Student: The target is an ATP-binding protein from Eubacteriales: MIKQEITLRVPGQKEYALVLRLALGGVAMLKDLDAGALDDLRNASDEAVDCLLHQGRDVSWLTLYVLDGGDKLTIRICAEFTGEGGLTIDADEAEVSRAVLETLIPEVEMCQQDCGCIEAISLTLKKAVAMGA

The starting minibinder is: MLEELLRRFEEKARGLEPEQREILKGVVMTAYAHYAATGEFPLKPSAVYREFKRRVGGDIEVAQRALRIFLYLEVFIERRFAELRQ

Backbone model:
Amino acid sequence: MIKQEITLRVPGQKEYALVLRLALGGVAMLKDLDAGALDDLRNASDEAVDCLLHQGRDVSWLTLYVLDGGDKLTIRICAEFTGEGGLTIDADEAEVSRAVLETLIPEVEMCQQDCGCIEAISLTLKKAVAMGA
Amino acid sequence: MLEELLRRFEEKARGLEPEQREILKGVVMTAYAHYAATGEFPLKPSAVYREFKRRVGGDIEVAQRALRIFLYLEVFIERRFAELRQ
Repeated sequence: MIKQEITLRVPGQKEYALVLRLALGGVAMLKDLDAGALDDLRNASDEAVDCLLHQGRDVSWLTLYVLDGGDKLTIRICAEFTGEGGLTIDADEAEVSRAVLETLIPEVEMCQQDCGCIEAISLTLKKAVAMGA
Repeated sequence: MLEELLRRFEEKARGLEPEQREILKGVVMTAYAHYAATGEFPLKPSAVYREFKRRVGGDIEVAQRALRIFLYLEVFIERRFAELRQ
């Protein structure tokens, strides 16, 4: 069972992405991630935040979840939207974001609403030196 | 700084076709020049991916490989300018 260890909620504005980046640095230290993995995670997190913030809907909150599955670590970023849904992301934009994220992170999940709007992005990676574990 | 960037580029881009390497080199050099002037990179990773995918005829695998190399070099550029502030 995956254990939710950390939750961090910030206003849905790009300026607060810095807070998420700092939190990821702390997570990397606590989880003994190497520098390359942290670089990849920060780049992927920046892309995820950019994706969530630029779908044509105002975002009230961004929430970072740190979920520890033992041999894997999942960083999930969720967007809370202002008002009711109904707007759609361009399918091409979603495909590009997925391709960028997959370049950096082995396991990427993008959770979409029926309208196609992405509400959460999960980035899952193996912990460093978890060879065959 | 520029010489070391190009050395790392040549090392990382060794597995690309020559035409692909020239495309990626141009993108890297533009990013370097812009970062040196402004402290920011000119294109988001998604825009870099789109540009490279377009130039390699839609080959997703090549575009992702090129993006991986580009992002590695971005980190290098950021670190080198951070060192110069010291």

Tutor: All structures and binding outcomes here are computed predictions, not measurements.

Student: Binder Leu71, in helix 4, packs against target Leu104. Where does p.Leu71Asn stand relative to the starting design?

Tutor: Far behind in predicted binding, with no reliable docking arrangement. A polar amide probably cannot replace the hydrophobic contact between two leucines.

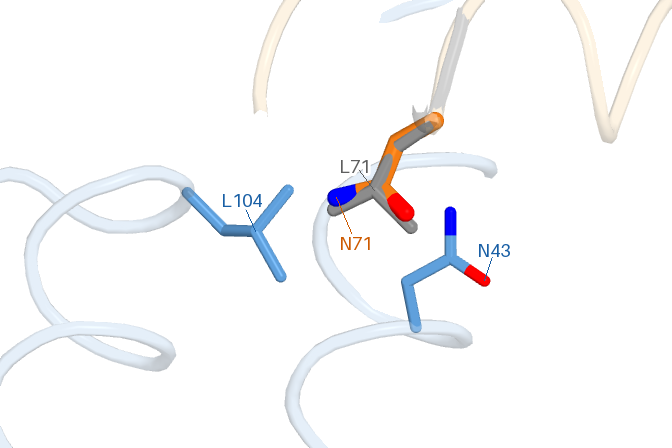
Swap p.Leu71Asn overlaid on the parent's pose near target Asn43 and Leu104, with the old side chain gray, the new orange and target residues blue. The close-ups each come from a single predicted structure, whose polar contacts are dashed; the discussion ignores those that don't recur across predictions.

Student: The parent, our best design so far, is unchanged. In its helix 3, Pro45 grazes target Glu47 and Val100, Tyr49 covers Val96, Ala99 and Val100, and Arg50 touches Val96 and pairs with Asp92 and Glu93. Its Arg68 pairs with target Asp40 and touches Thr103. Could p.Pro45Leu + p.Tyr49Val + p.Arg50Ile + p.Arg68Ser tighten the hold?

Tutor: No, the predicted hold is far looser, and the placement uncertain. Losing an aromatic ring and several salt bridges together may be too much.

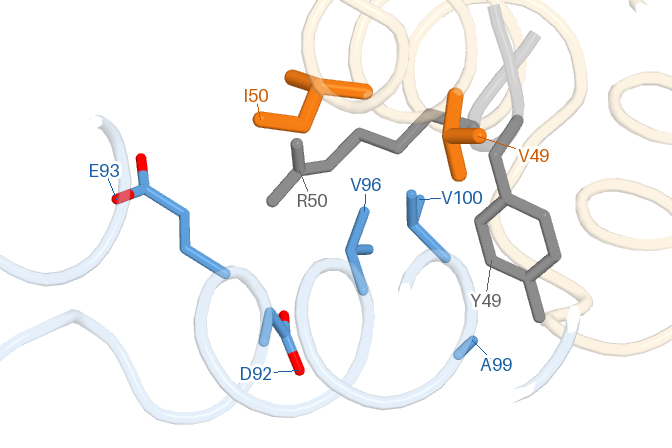
Swaps p.Tyr49Val and p.Arg50Ile with target Asp92, Glu93, Val96, Ala99 and Val100.

Student: Binder Lys44, in a loop, forms a salt bridge with target Asp50, and binder Leu67 rests on target Val100 and Thr103. How would you categorise p.Lys44Tyr + p.Tyr49Leu + p.Leu67Ala + p.Arg68Gln?

Tutor: Strongly affinity-reducing in the model, with no dependable pose. Two positive charges facing aspartates disappear and two packing residues shrink; any could be responsible.

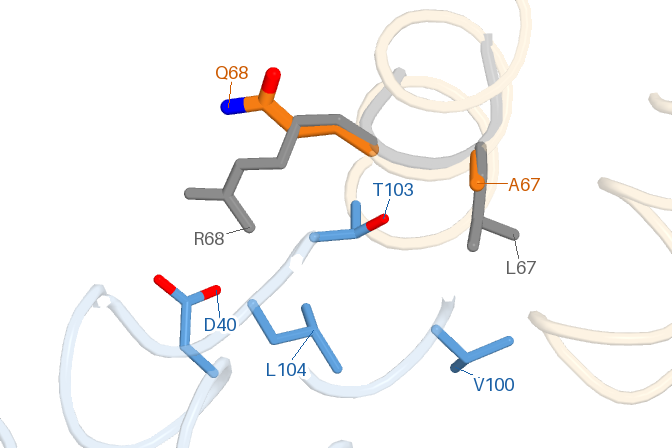
Swaps p.Arg68Gln and p.Leu67Ala on the parent's pose, near target Asp40, Val100, Thr103 and Leu104.

Student: Binder Val75 lies against target Asp39. Is p.Lys44Arg + p.Tyr49Leu + p.Arg68His + p.Val75Glu a poorer binder than the parent?

Tutor: Yes, it is predicted to be poorer. The binder shifts: its Arg44 and His68 only brush the target, Leu49 misses target Ala99, and Glu75 makes no lasting contact, perhaps repelled by Asp39. Binder Ile60 gains packing on target Glu95 and Ala99, but the Arg50 and Arg79 bridges to target Asp92 and Asp39 break.

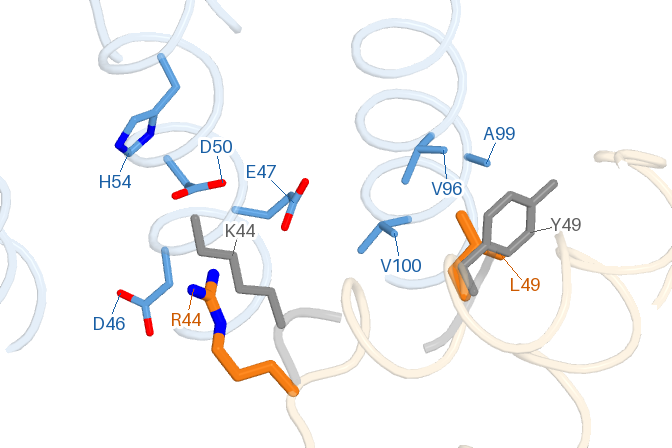
Swaps p.Tyr49Leu and p.Lys44Arg with target residues including Asp50, Val96, Ala99 and Val100.

Student: Binder Ser46 lightly touches target Glu47, Val96 and Val100. Where does p.Ser46Leu + p.Arg50Ile + p.Leu71Val + p.Val75Ala stand?

Tutor: Far behind the parent in the prediction, without a trustworthy pose. Leu46 might crowd the interface, or Val71 fall short of target Leu104, but this step cannot separate the causes.

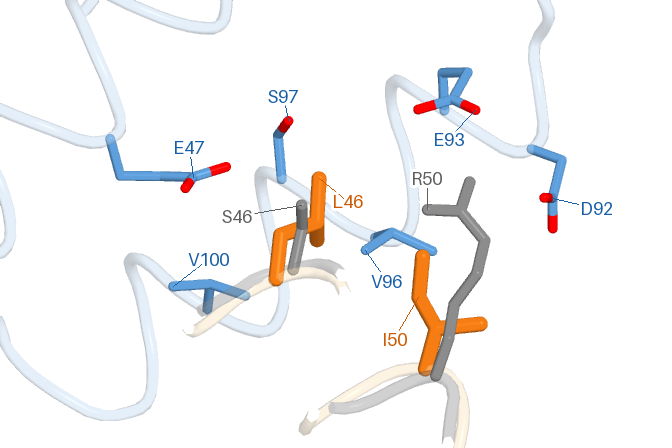
Swaps p.Ser46Leu and p.Arg50Ile on the parent's pose, near target Glu47, Asp92, Glu93 and Val96.

Student: Could p.Val75Asn alone, replacing the valine against target Asp39, give a tighter hold?

Tutor: Yes, a tighter predicted hold, so this becomes the parent. Asn75 keeps that packing and adds a hydrogen bond to target Asn43. A neutral amide seems to suit this polar, acidic patch.

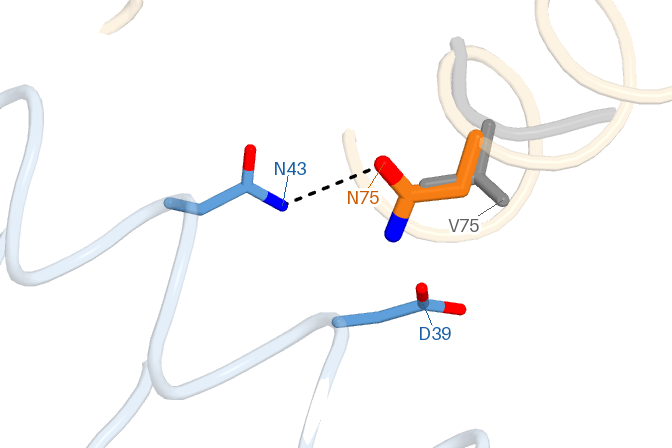
Swap p.Val75Asn with target Asp39 and Asn43.

Student: In this parent, Arg50 packs on target Val96, Asn75 contacts Asp39 and Asn43, and Phe76 and Ile77 have no regular partner. How do you classify p.Arg50Lys + p.Asn75Arg + p.Phe76Tyr + p.Ile77Leu?

Tutor: As strongly affinity-reducing, by prediction. Binder Lys50 pairs with target Glu93 and Arg75 with Asp40, but the Asn43 hydrogen bond and binder Arg68's bridge to Asp40 vanish. The two arginines may compete for one carboxylate.

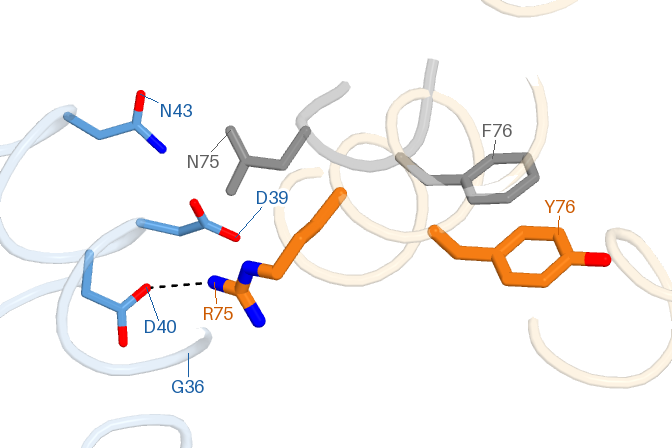
Swaps p.Asn75Arg and p.Phe76Tyr with target Gly36, Asp39, Asp40 and Asn43.

Student: The parent's Arg68 bridges to target Asp40 and packs on Thr103. Does p.Arg68Lys make a poorer binder?

Tutor: No, a better one is predicted, and it is carried forward. Lysine keeps both interactions, so the contacts do not explain the gain; its slimmer tip may fit more easily.

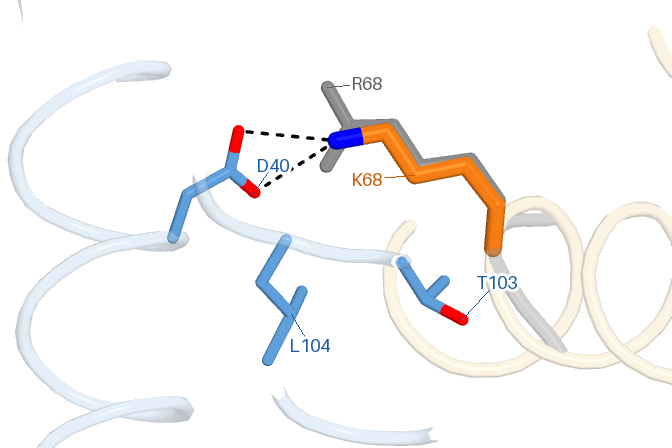
Swap p.Arg68Lys with target Asp40, Thr103 and Leu104.

Student: Binder Gln64, in helix 4, hydrogen-bonds to the backbone of target Ala99. Where does p.Gln64Asn stand?

Tutor: Far behind in modelled binding, with no convincing pose. Asparagine offers the same amide one carbon shorter, so reach probably matters.

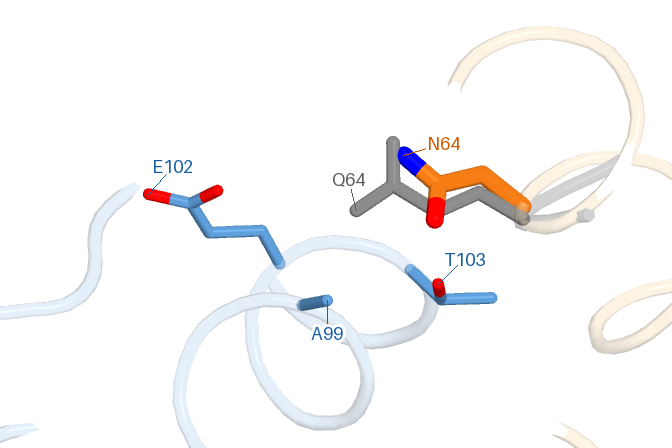
Swap p.Gln64Asn on the parent's pose, near target Ala99, Glu102 and Thr103.

Student: The parent's Pro45 grazes target Val100, Tyr49 covers Val96, Ala99 and Val100, and Arg50 touches Val96 and pairs with Asp92. Its Phe70 has no stable target contact. Could p.Pro45Ala + p.Tyr49Phe + p.Arg50Leu + p.Phe70His tighten the hold?

Tutor: Yes, the computed hold is tighter, and all four enter the parent. Phe49 covers the same patch, and Leu50 retains target Val96 without the salt bridge. Ala45 brushes target Glu47 and Val100, while His70 stays out of contact. Nonpolar side chains plausibly suit the valines, though no single swap can take the credit.

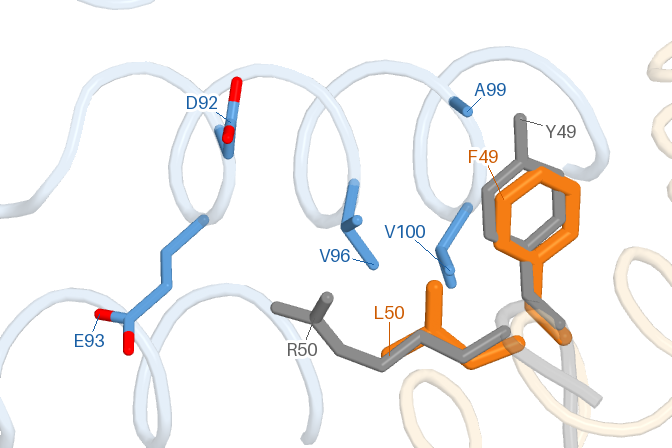
Swaps p.Tyr49Phe and p.Arg50Leu with target Asp92, Glu93, Val96, Ala99 and Val100.

Student: Now binder Leu50 sits on target Val96, Gln64 contacts Ala99 and Thr103, Lys68 contacts Asp40 and Thr103, and Asn75 packs on Asp39. Which category fits p.Leu50Arg + p.Gln64Glu + p.Lys68Arg + p.Asn75Glu?

Tutor: Predicted to be strongly affinity-reducing, with no settled pose. Both arginines were tolerated earlier, so I suspect the glutamates: Glu64 cannot donate a hydrogen bond to a backbone carbonyl, and Glu75 would face target Asp39.

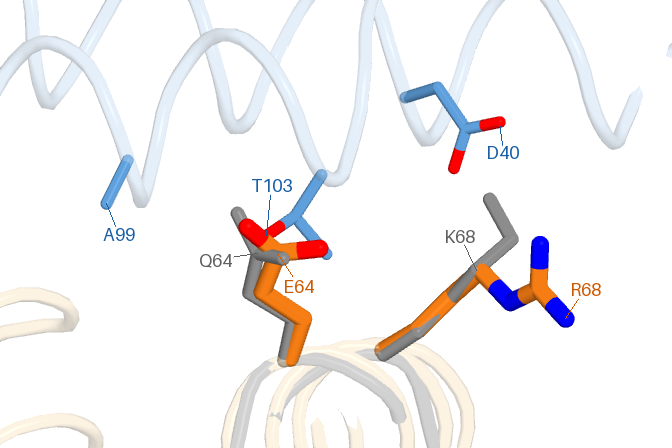
Swaps p.Gln64Glu and p.Lys68Arg on the parent's pose, near target Asp40, Ala99 and Thr103.

Student: Binder Lys44 and Arg79 pair with target Asp50 and Asp39, Gln64 bonds to Ala99, and binder Glu78 has no steady partner. Is p.Lys44Glu + p.Gln64Leu + p.Glu78Gly + p.Arg79Gln a poorer binder?

Tutor: Yes, far poorer in the prediction, and its position is unresolved. Likely contributors include like charges meeting at target Asp50, the missing backbone hydrogen bond, and glycine loosening helix 4.

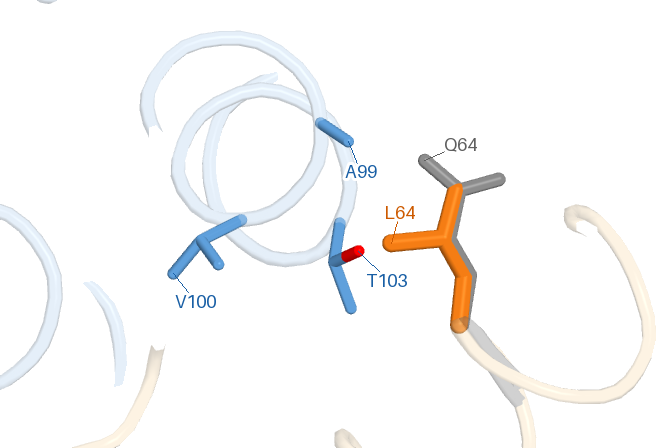
Swap p.Gln64Leu on the parent's pose, near target Ala99, Val100 and Thr103.

Student: Binder Ala45 and Leu67 border target Val100, Leu50 touches Val96, and Lys68 bridges to Asp40. Where does p.Ala45Ile + p.Leu50Tyr + p.Leu67Asn + p.Lys68Val stand?

Tutor: Far behind the parent, as modelled, without a credible pose. Asn67 puts a polar group on a hydrophobic surface and Val68 cannot form a salt bridge, either of which could hurt.

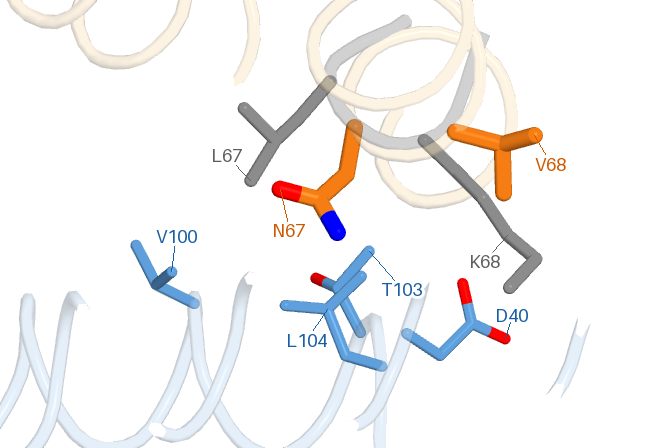
Swaps p.Leu67Asn and p.Lys68Val on the parent's pose, near target Asp40, Val100, Thr103 and Leu104.

Student: Binder Phe49, Leu50 and Leu67 together cover target Val96, Ala99, Val100 and Thr103, while Asn75 meets Asp39. Could p.Phe49Arg + p.Leu50Tyr + p.Leu67Met + p.Asn75Asp hold tighter?

Tutor: No, a far looser hold is expected, and no clear pose emerges. Arg49 would bring charge onto the nonpolar patch, and Asp75 would put one acid beside another; both are plausible causes.

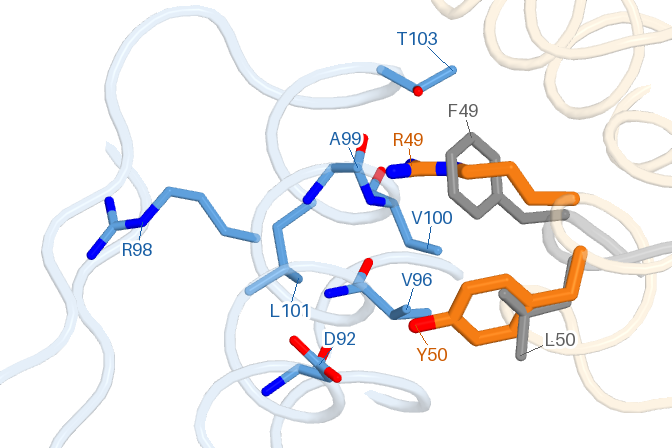
Swaps p.Phe49Arg and p.Leu50Tyr on the parent's pose, near target residues including Val96, Ala99 and Val100.

Student: Binder Asp59 sits in a loop with no lasting target contact. How would you categorise p.Asp59Asn?

Tutor: About affinity-neutral in the model, so the parent stays. Asn59 finds no partner either, which probably explains the indifference.

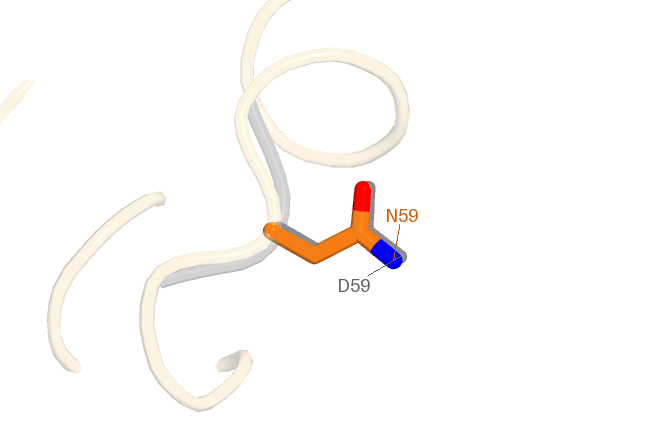
Swap p.Asp59Asn, with no target residue close enough to draw.

Student: Binder Arg79 bridges to target Asp39, whereas Phe9 in helix 1, Asp59, and Ala66 in helix 4 make no regular target contact. Is p.Phe9His + p.Asp59Asn + p.Ala66Met + p.Arg79His a poorer binder?

Tutor: No, it is predicted to bind better, and all four are kept. His79 packs against and hydrogen-bonds to target Asp39, and binder Asn75 regains its hydrogen bond to target Asn43, which had lapsed. Only His79 among the four touches the target, making it a likely contributor, but His9 and Met66 could act through the fold.

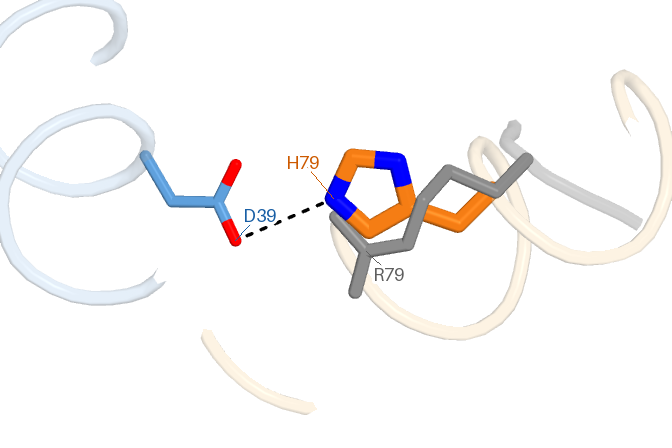
Swap p.Arg79His with target Asp39.

Student: Which design is best overall?

Tutor: That last one, with a confidently modelled interface and far better predicted binding than the start: MLEELLRRHEEKARGLEPEQREILKGVVMTAYAHYAATGEFPLKASAVFLEFKRRVGGNIEVAQRMLKIHLYLENFIEHRFAELRQ

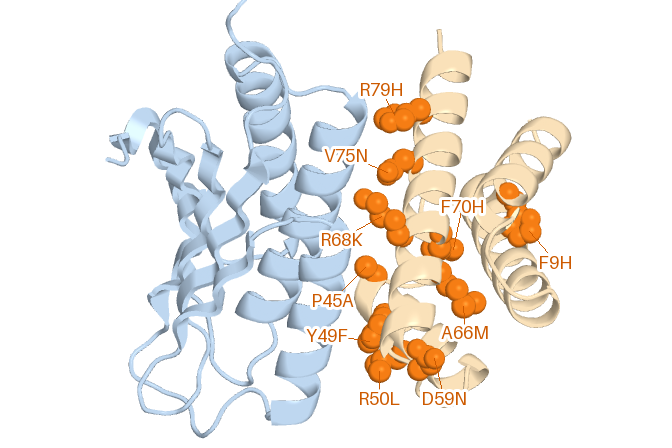
The final complex, with the target pale blue, the binder pale orange and side chains differing from the start as orange spheres.

Student: What does this target want from a binder?

Tutor: The predictions favor a hydrophobic centre: binder Phe49, Leu50, Leu67 and Leu71 over target Val96, Ala99, Val100, Thr103 and Leu104. Binder position 64 seems to need glutamine's reach to the target's Ala99 backbone.

Around that centre, they favor lysines at binder positions 44 and 68, facing target Asp50 and Asp40, and hydrogen-bonding Asn75 and His79 beside target Asn43 and Asp39. Binder Glu78 also pairs with target Arg21 in the final model.

Avoid shortening Gln64 or making Leu71 polar, both tested singly. Combined swaps also argue, less directly, against acids at binder positions 44 and 75, losing the ring at 49, or dropping the positive charge at 68. Extra salt bridges alone do not ensure better predicted binding.